Mutating a minibinder against ribosome hibernation promoting factor

The target was ribosome hibernation promoting factor from Gammaproteobacteria.

Target sequence: MDLIITGQHIDISDAIKQYIEEKVQRVASHSEPIVSAHVVLHVEKSNNDAEITVTLSGAQIHARAQASDMYGAIDAMTEKLDAQLRKHKDRGVHHHQKDGGIKRILEES

Starting binder: MITIEEAVNRYIDLFEIALREYKDDPEILEIFIKLVRNVIDIVYDYRDEIEEIDPDSEEYRRLSSLLQSLKKYQRKLYKALDKNQ

The two are predicted to dock like this:
């Protein structure tokens, strides 16, 4: 899977990158095969916003969350993503996959 | 003999010590981040087995509650590593 992380007018620390990678990797280990994932982070006033678009072989899944800190926003975002991926899998495709590998494309310029 | 709940609570005690005593030591924080990740993976593996049997069970809900607690500490450890602590 290819992972793209974009910070809109914010710098993304190594700790945040690690956190996103870990959370997305965990969700991916239960899901249908993921082709790519694009995470967008930004801050609006006092709100931290995290959104992800996941591309499967025949669909896209989108999740978004806000929280008072960015790590909380990432947690809530990945929980919503996990729920949506489980719902998508239940639509008559039951593939279990355990996959430890992701390709990473860090911040876009 | 201890339950998974008892084991997890002992790990949480260790994470609280790490956040209190070692918040300025990134090498030690990385060790605890690796540890909390491994504990989370173990609890997920148990919950995945229960989910295949009965996702509406009380055990599934208890394991989900343990995961939420562990994720709270994981988030705190990462924030401390990020040097915003």
């Amino acid at each position: 899977m290819d992972l793209i992380i974009t910070g809109q007018h914010i710098d993304i620390s190594d700790a945040i990158k690690q956190y996103i990678e870990e959370k997305v990797q965990r969700v991916a280990s239960h899901s249908e095969p993921i082709v790519s994932a694009h995470v967008v982070l930004h801050v609006e006033k006092s709100n931290n916003d995290a959104e992800i678009t996941v591309t499967l072989s025949g669909a896209q899944i989108h999740a978004r969350a806000q929280a008072s800190d960015m790590y909380g926003a990432i947690d809530a975002m990945t929980e919503k993503l996990d729920a949506q991926l489980r719902k998508h899998k239940d639509r008559g495709v039951h593939h279990h996959q355990k996959d430890g590998g992701i390709k990473r494309i860090l911040e876009e310029s | 003999m201890i339950t998974i709940e008892e084991a997890v609570n002992r790990y949480i005690d260790l994470f609280e010590i790490a956040l209190r005593e070692y918040k300025d030591d990134p090498e030690i924080l990385e060790i605890f981040i690796k540890l909390v990740r491994n504990v989370i993976d173990i609890v997920y593996d148990y919950r995945d087995e229960i989910e295949e049997i009965d996702p509406d069970s009380e055990e599934y809900r208890r394991l989900s509650s343990l995961l939420q607690s562990l994720k709270k500490y994981q988030r705190k450890l990462y924030k401390a590593l990020d040097k915003n602590q």

Every structure and binding outcome described here was computed rather than measured.

1. Owing to R37V, D41W and D82A, the complex was predicted to weaken greatly, and the mutant could not be placed reliably. In the parent sequence, helix 2 had rested Arg37 against the target's Glu22 and paired Asp41 with its Arg26, while Asp82 in helix 3 hydrogen-bonded to its Ser13 and Tyr71. Hydrophobic side chains can make neither the salt bridge nor those hydrogen bonds, a likely cost, though no single mutation could be blamed.

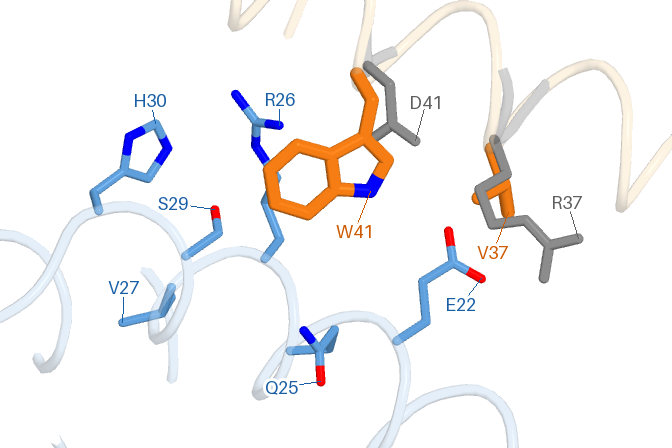
D41W and R37V laid onto the earlier pose near target Glu22 and Arg26, with old side chains gray, new ones orange and target residues blue. Here and below, any dashes link polar atoms that lie close in one sampled model; the description keeps to bonds found in a majority of the models.

2. Introduced into the binder, R37L, D41P and Y78M severely compromised the predicted affinity, again leaving no trustworthy pose. Proline removed the charge facing the target's Arg26 and may have distorted helix 2. Methionine replaced a helix 3 ring that had lain against the target's Ala15, Gln18, Tyr19 and Tyr71.

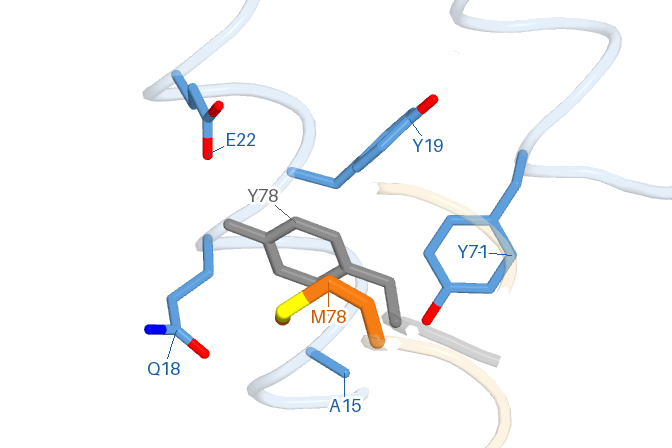
Y78M laid onto the earlier pose, with target Ala15, Gln18, Tyr19, Glu22 and Tyr71.

3. With K71N included, the binder was expected to outbind the parent sequence. Lys71, in helix 3, had only grazed the target's Lys23, Asp75 and Glu79, whereas asparagine hydrogen-bonded to Lys23. A neutral amide probably suited that positive neighbor better than another lysine. The binder's Tyr78 also gained a hydrogen bond to the target's Gln18, and K71N was kept.

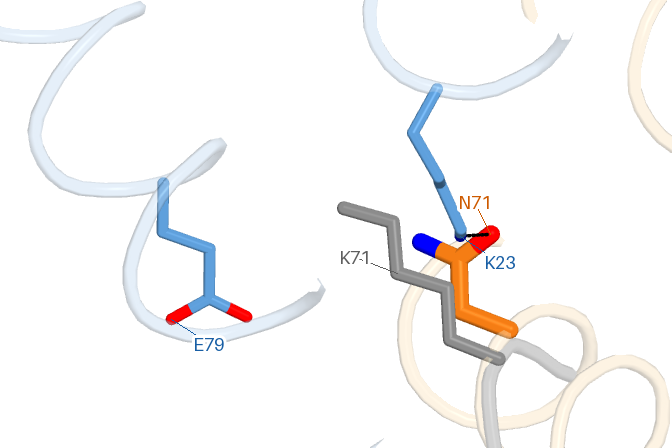
K71N with target Lys23 and Glu79.

4. Next came I40A, E52D and Y78F, and predicted binding improved relative to the parent sequence. Phe78 gave up the tyrosine's hydrogen bonds to the target's Gln18 and Glu22 but still lay against both, and against Tyr19 and Tyr71, suggesting that the ring mattered more than its hydroxyl. In helix 2, Ala40 just brushed the target's Arg26 and Asp52 made no lasting contact. The credit could not be divided, and all three were carried forward.

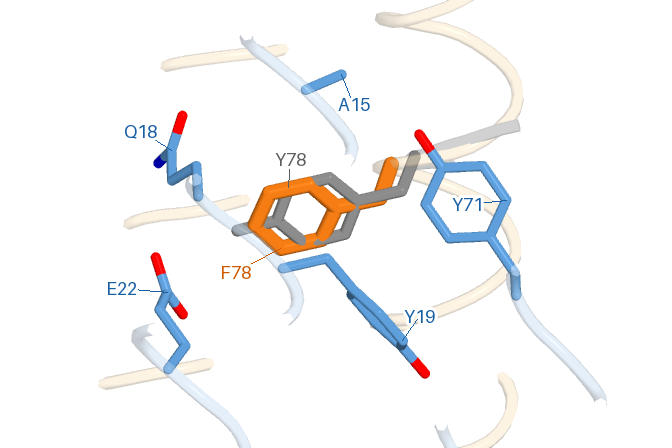
Y78F among target Ala15, Gln18, Tyr19, Glu22 and Tyr71.

5. For the A7R mutant, the modelled interface bound worse. Neither alanine nor arginine at this helix 1 position engaged the target, so the contacts offered no explanation.

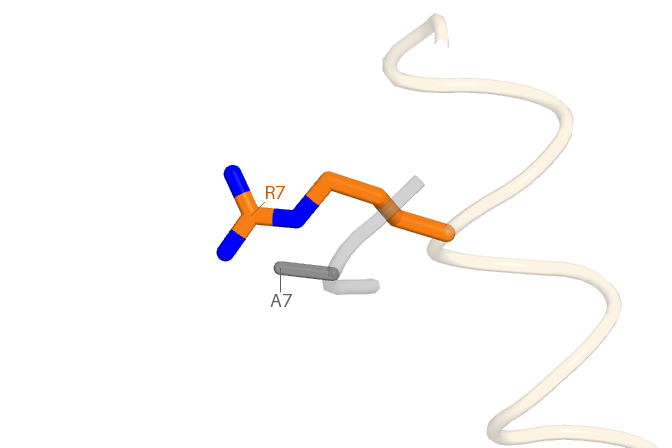
A7R, with no target residue close enough to be drawn.

6. Owing to I4F and K79M, the predicted complex strengthened, and both were retained. Met79, in helix 3, lost the lysine's salt bridge to the target's Asp69 but stayed against its Tyr71, a good partner for a flexible nonpolar chain. Position 4, in helix 1, remained out of contact. Meanwhile, the binder's Tyr44 settled against the target's His30 and Asp82, hydrogen-bonding to the latter, so the gain may have come partly from a better-seated helix 2.

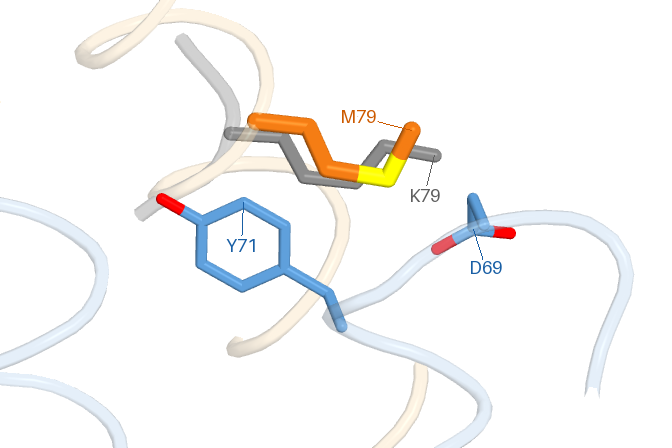
K79M with target Asp69 and Tyr71.

7. Introduced together, A40E and D48N left the predicted affinity about the same. Glu40 formed a salt bridge with the target's Arg26, and Asn48 exchanged a hydrogen bond to its His30 for one to its Arg86. However, the binder's Asn71 and Gln74 both let go of Arg26, so the new bridge may simply have replaced existing interactions. The parent sequence stood.

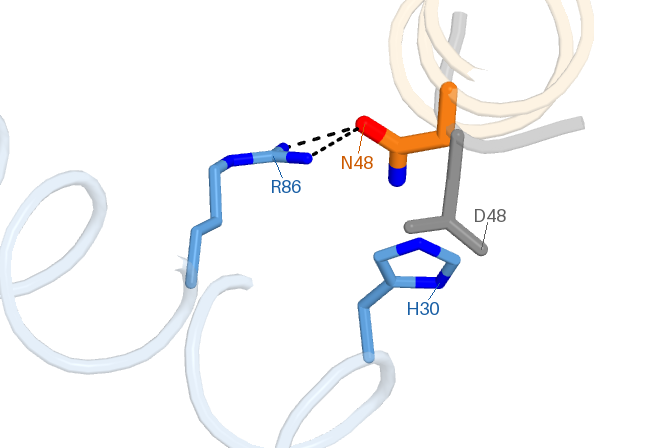
D48N with target His30 and Arg86.

8. With Q74I and F78Y included, the binder was expected to fall far short of the parent sequence. Ile74, in helix 3, still touched the target's Tyr19 but could not reproduce the glutamine's hydrogen bonds to Glu22 and Arg26. Tyr78 regained its bond to the target's Glu22, while the binder's Tyr44 lost hold of target Asp82. Since tyrosine had been workable earlier, isoleucine was the likelier culprit.

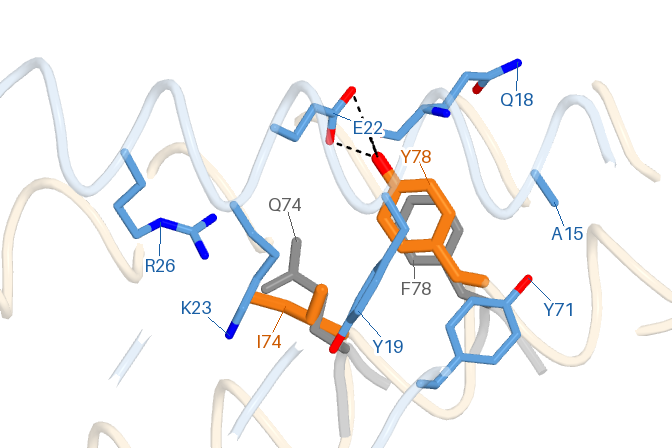
F78Y and Q74I with target residues including Tyr19, Glu22, Arg26 and Tyr71.

9. Next came E51K and Q74M, and predicted binding deteriorated sharply. Glu51, in helix 2, had formed a salt bridge with the target's Arg86, and lysine put a like charge there instead. Met74 lost the hydrogen bonds to the target's Glu22 and Arg26 and only skimmed Tyr19. Either mutation could have been costly, as each removed a polar partner from an arginine.

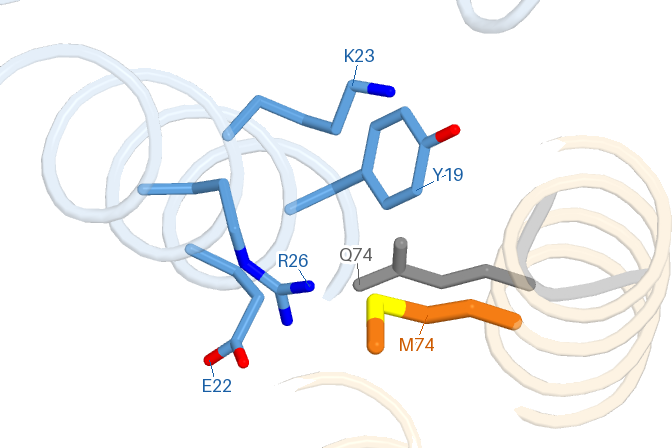
Q74M with target Tyr19, Glu22, Lys23 and Arg26.

10. For the R37S and D82F mutant, the modelled interface bound far worse. Ser37 hydrogen-bonded to the target's Glu22, but the arginine's salt bridge and packing were gone. Phe82 touched the target's Ala15 yet could not accept hydrogen bonds from its Ser13 and Tyr71 as aspartate had. The binder's Glu51 also lost its bridge to target Arg86, hinting at a disturbance across the interface.

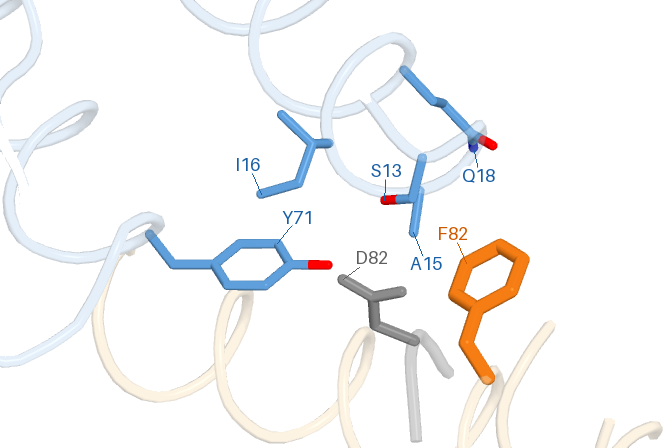
D82F with target residues including Ser13, Ala15 and Tyr71.

11. Owing to D41I and R47Q, the complex was predicted to weaken greatly. These helix 2 positions had formed salt bridges, Asp41 with the target's Arg26 and Arg47 with its Asp82, and neither replacement held any contact. The binder's Tyr44 also came away from target Asp82. Relieving the like-charge approach of Arg47 to the target's Arg86 apparently did not compensate.

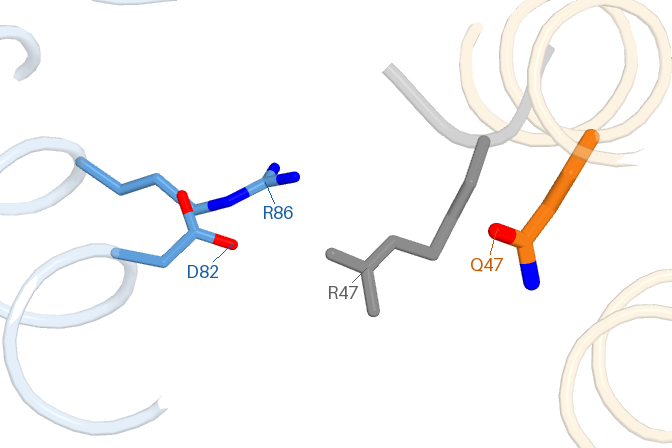
R47Q with target Asp82 and Arg86.

12. Introduced into the binder, E51H and Q68D lowered the predicted affinity. His51 lost the salt bridge to the target's Arg86, while position 68, in helix 3, was out of contact before and after. As with lysine at position 51, losing the acid was a plausible cause, and the binder's Tyr44 again slipped off the target's Asp82.

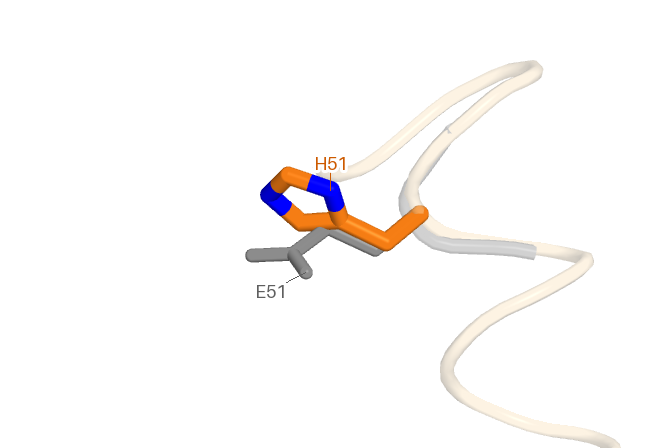
E51H, with the old binder laid onto the new pose and no target residue close enough to be drawn.

13. With R37K and Q74E included, the binder was expected to outbind the parent sequence, and both were carried forward. Lys37 still lay against the target's Glu22, though without the salt bridge. Glu74 kept its contact with the target's Tyr19 and turned a hydrogen bond to Arg26 into a salt bridge, at the price of sitting near the like-charged Glu22. That pairing probably helped, consistent with the poor showing of mutants carrying isoleucine or methionine here, but it was not tested alone.

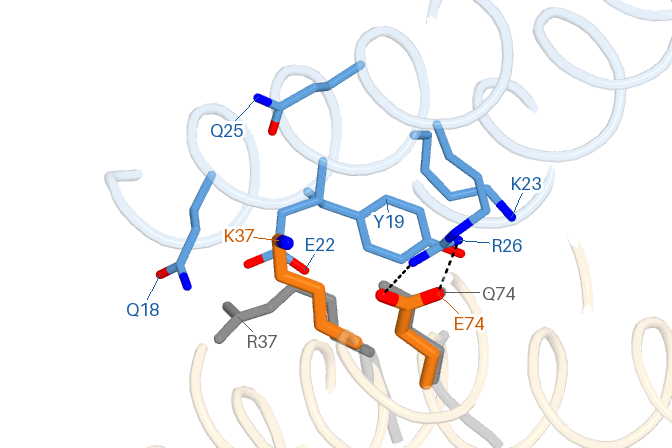
Q74E and R37K with target residues including Tyr19, Glu22 and Arg26.

14. Next came R47Q and F78I, and predicted binding deteriorated drastically, with no dependable pose. Glutamine removed the charge that had paired with the target's Asp82. Isoleucine, branched and smaller, probably could not cover the patch that Phe78 had occupied among the target's Ala15, Gln18, Tyr19, Glu22 and Tyr71. The earlier mutant with methionine here had also lacked both a ring and a reliable pose.

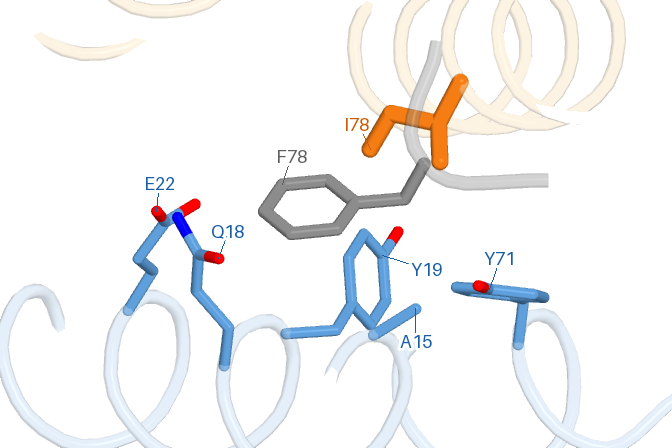
F78I among target Ala15, Gln18, Tyr19, Glu22 and Tyr71.

15. For the N38D mutant, the modelled interface bound about as well as before. Although it lay in helix 2 beside Lys37, position 38 did not engage the target with either side chain, so the added charge had no evident partner. The mutation was not kept.

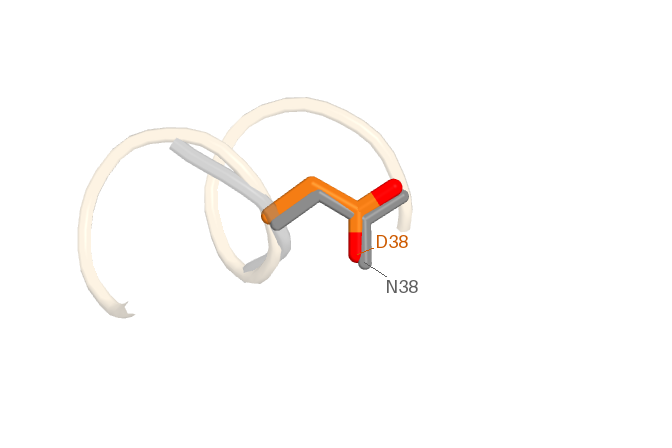
N38D, with no target residue near enough to be shown.

16. With R47L and D48L, the predicted complex held much as before. Leu47 gave up the salt bridge to the target's Asp82. Leu48 lost a hydrogen bond to the target's His30 and a salt bridge to its Lys89, but nestled against His30 and Arg86, perhaps making up the difference. Arg47 thus looked dispensable, which pointed toward D41I and F78I as the main liabilities in the R47Q mutants. The parent sequence was unchanged.

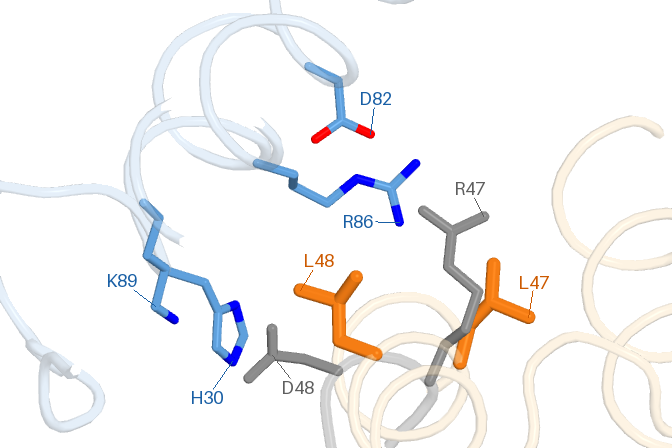
D48L and R47L with target His30, Asp82, Arg86 and Lys89.

17. Introduced into the binder, A40K and E51W severely compromised the predicted affinity. Lys40 brought a positive charge close to the target's Lys23, and Trp51 abandoned its Arg86, merely grazing Asp90. The binder's Tyr44 also lost contact with the target's Val27 and His30. Repulsion and the missing salt bridge may together have unseated helix 2.

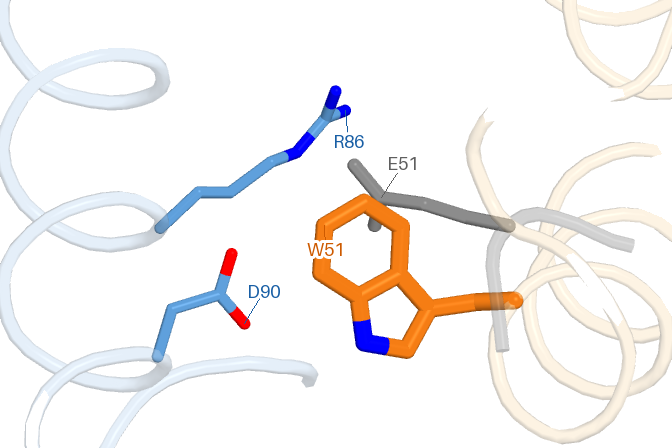
E51W with target Arg86 and Asp90.

18. With T3K, D41N and Y46R included, the binder was expected to underperform the parent sequence. Positions 3, in a loop, and 46, in helix 2, stayed clear of the target. Asn41 reduced the salt bridge with the target's Arg26 to a hydrogen bond, suggesting that the charge itself mattered, although indirect effects of the other mutations remained possible.

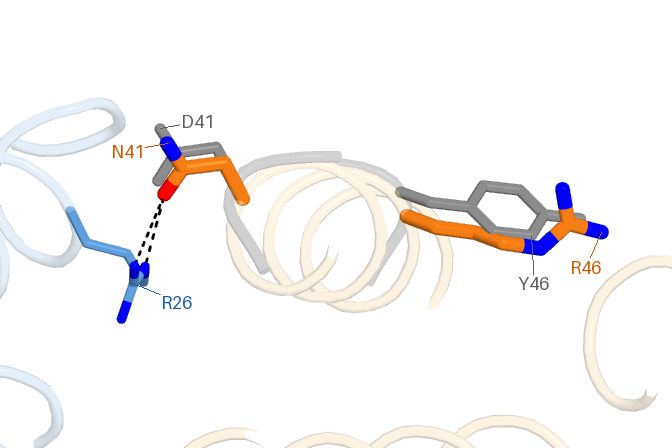
D41N and Y46R with target Arg26.

19. Next came D41E, Y44F and D48G, and predicted binding deteriorated sharply. Glu41 kept the charge but scarcely met the target's Arg26, so side-chain length seemed to matter too. Phe44 preserved the ring's packing but lost the hydroxyl's bonds to the target's Asp82 and Arg86. Gly48 gave up the bonds to the target's His30 and Lys89 and may have loosened the helix. These losses could not be separated.

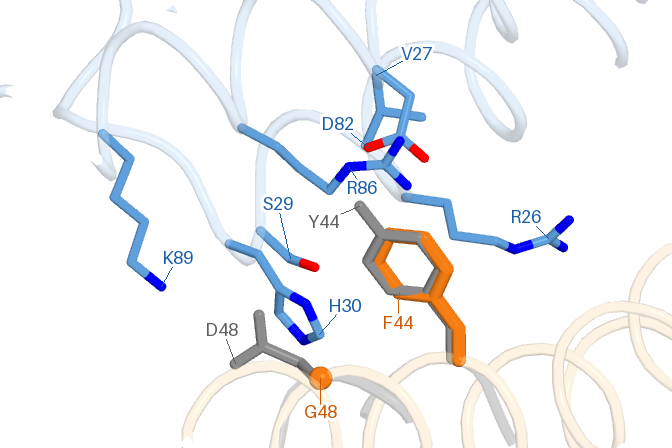
Y44F and D48G with target residues including Arg26, His30, Asp82, Arg86 and Lys89.

The best design was mutant 13, carrying I4F, R37K, I40A, E52D, K71N, Q74E, Y78F and K79M. It had a confidently modelled interface and was predicted to bind far better than the starting binder.

Final binder: MITFEEAVNRYIDLFEIALREYKDDPEILEIFIKLVKNVADIVYDYRDEIEDIDPDSEEYRRLSSLLQSLNKYERKLFMALDKNQ

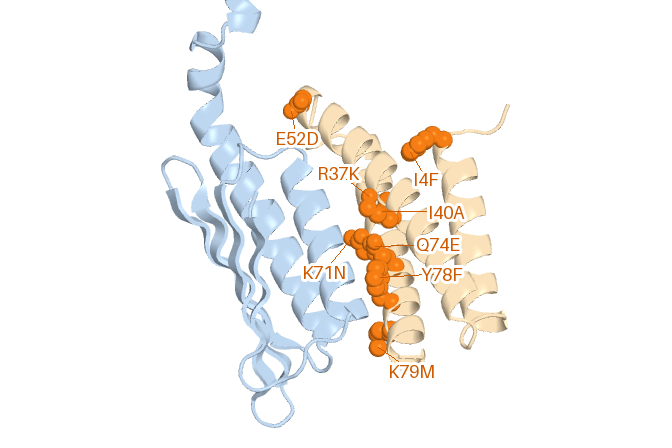
The final complex, with the target pale blue, the binder pale orange and side chains that differ from the start as orange spheres.

The predictions favored a binder that met this target's arginines with acids and its tyrosines with nonpolar surface, although most positions were changed only in combination. In helix 2, that meant Asp41 facing the target's Arg26, Glu51 facing its Arg86, and Tyr44 lying over its Val27 and His30 with a hydroxyl for its Asp82 and Arg86. A long basic side chain at position 37 suited the target's Glu22, while positions 47 and 48 tolerated leucine.

In helix 3, the models favored an aromatic ring at position 78, between the target's Tyr19 and Tyr71, with Met79 alongside. They also favored neutral Asn71 at the target's Lys23, Glu74 at its Arg26, and the binder's Asp82 accepting hydrogen bonds from its Ser13 and Tyr71. They argued against positive charges near the target's Lys23 or Arg86, hydrophobic residues at binder positions 41, 51, 74 and 82, and any loss of the ring at 78.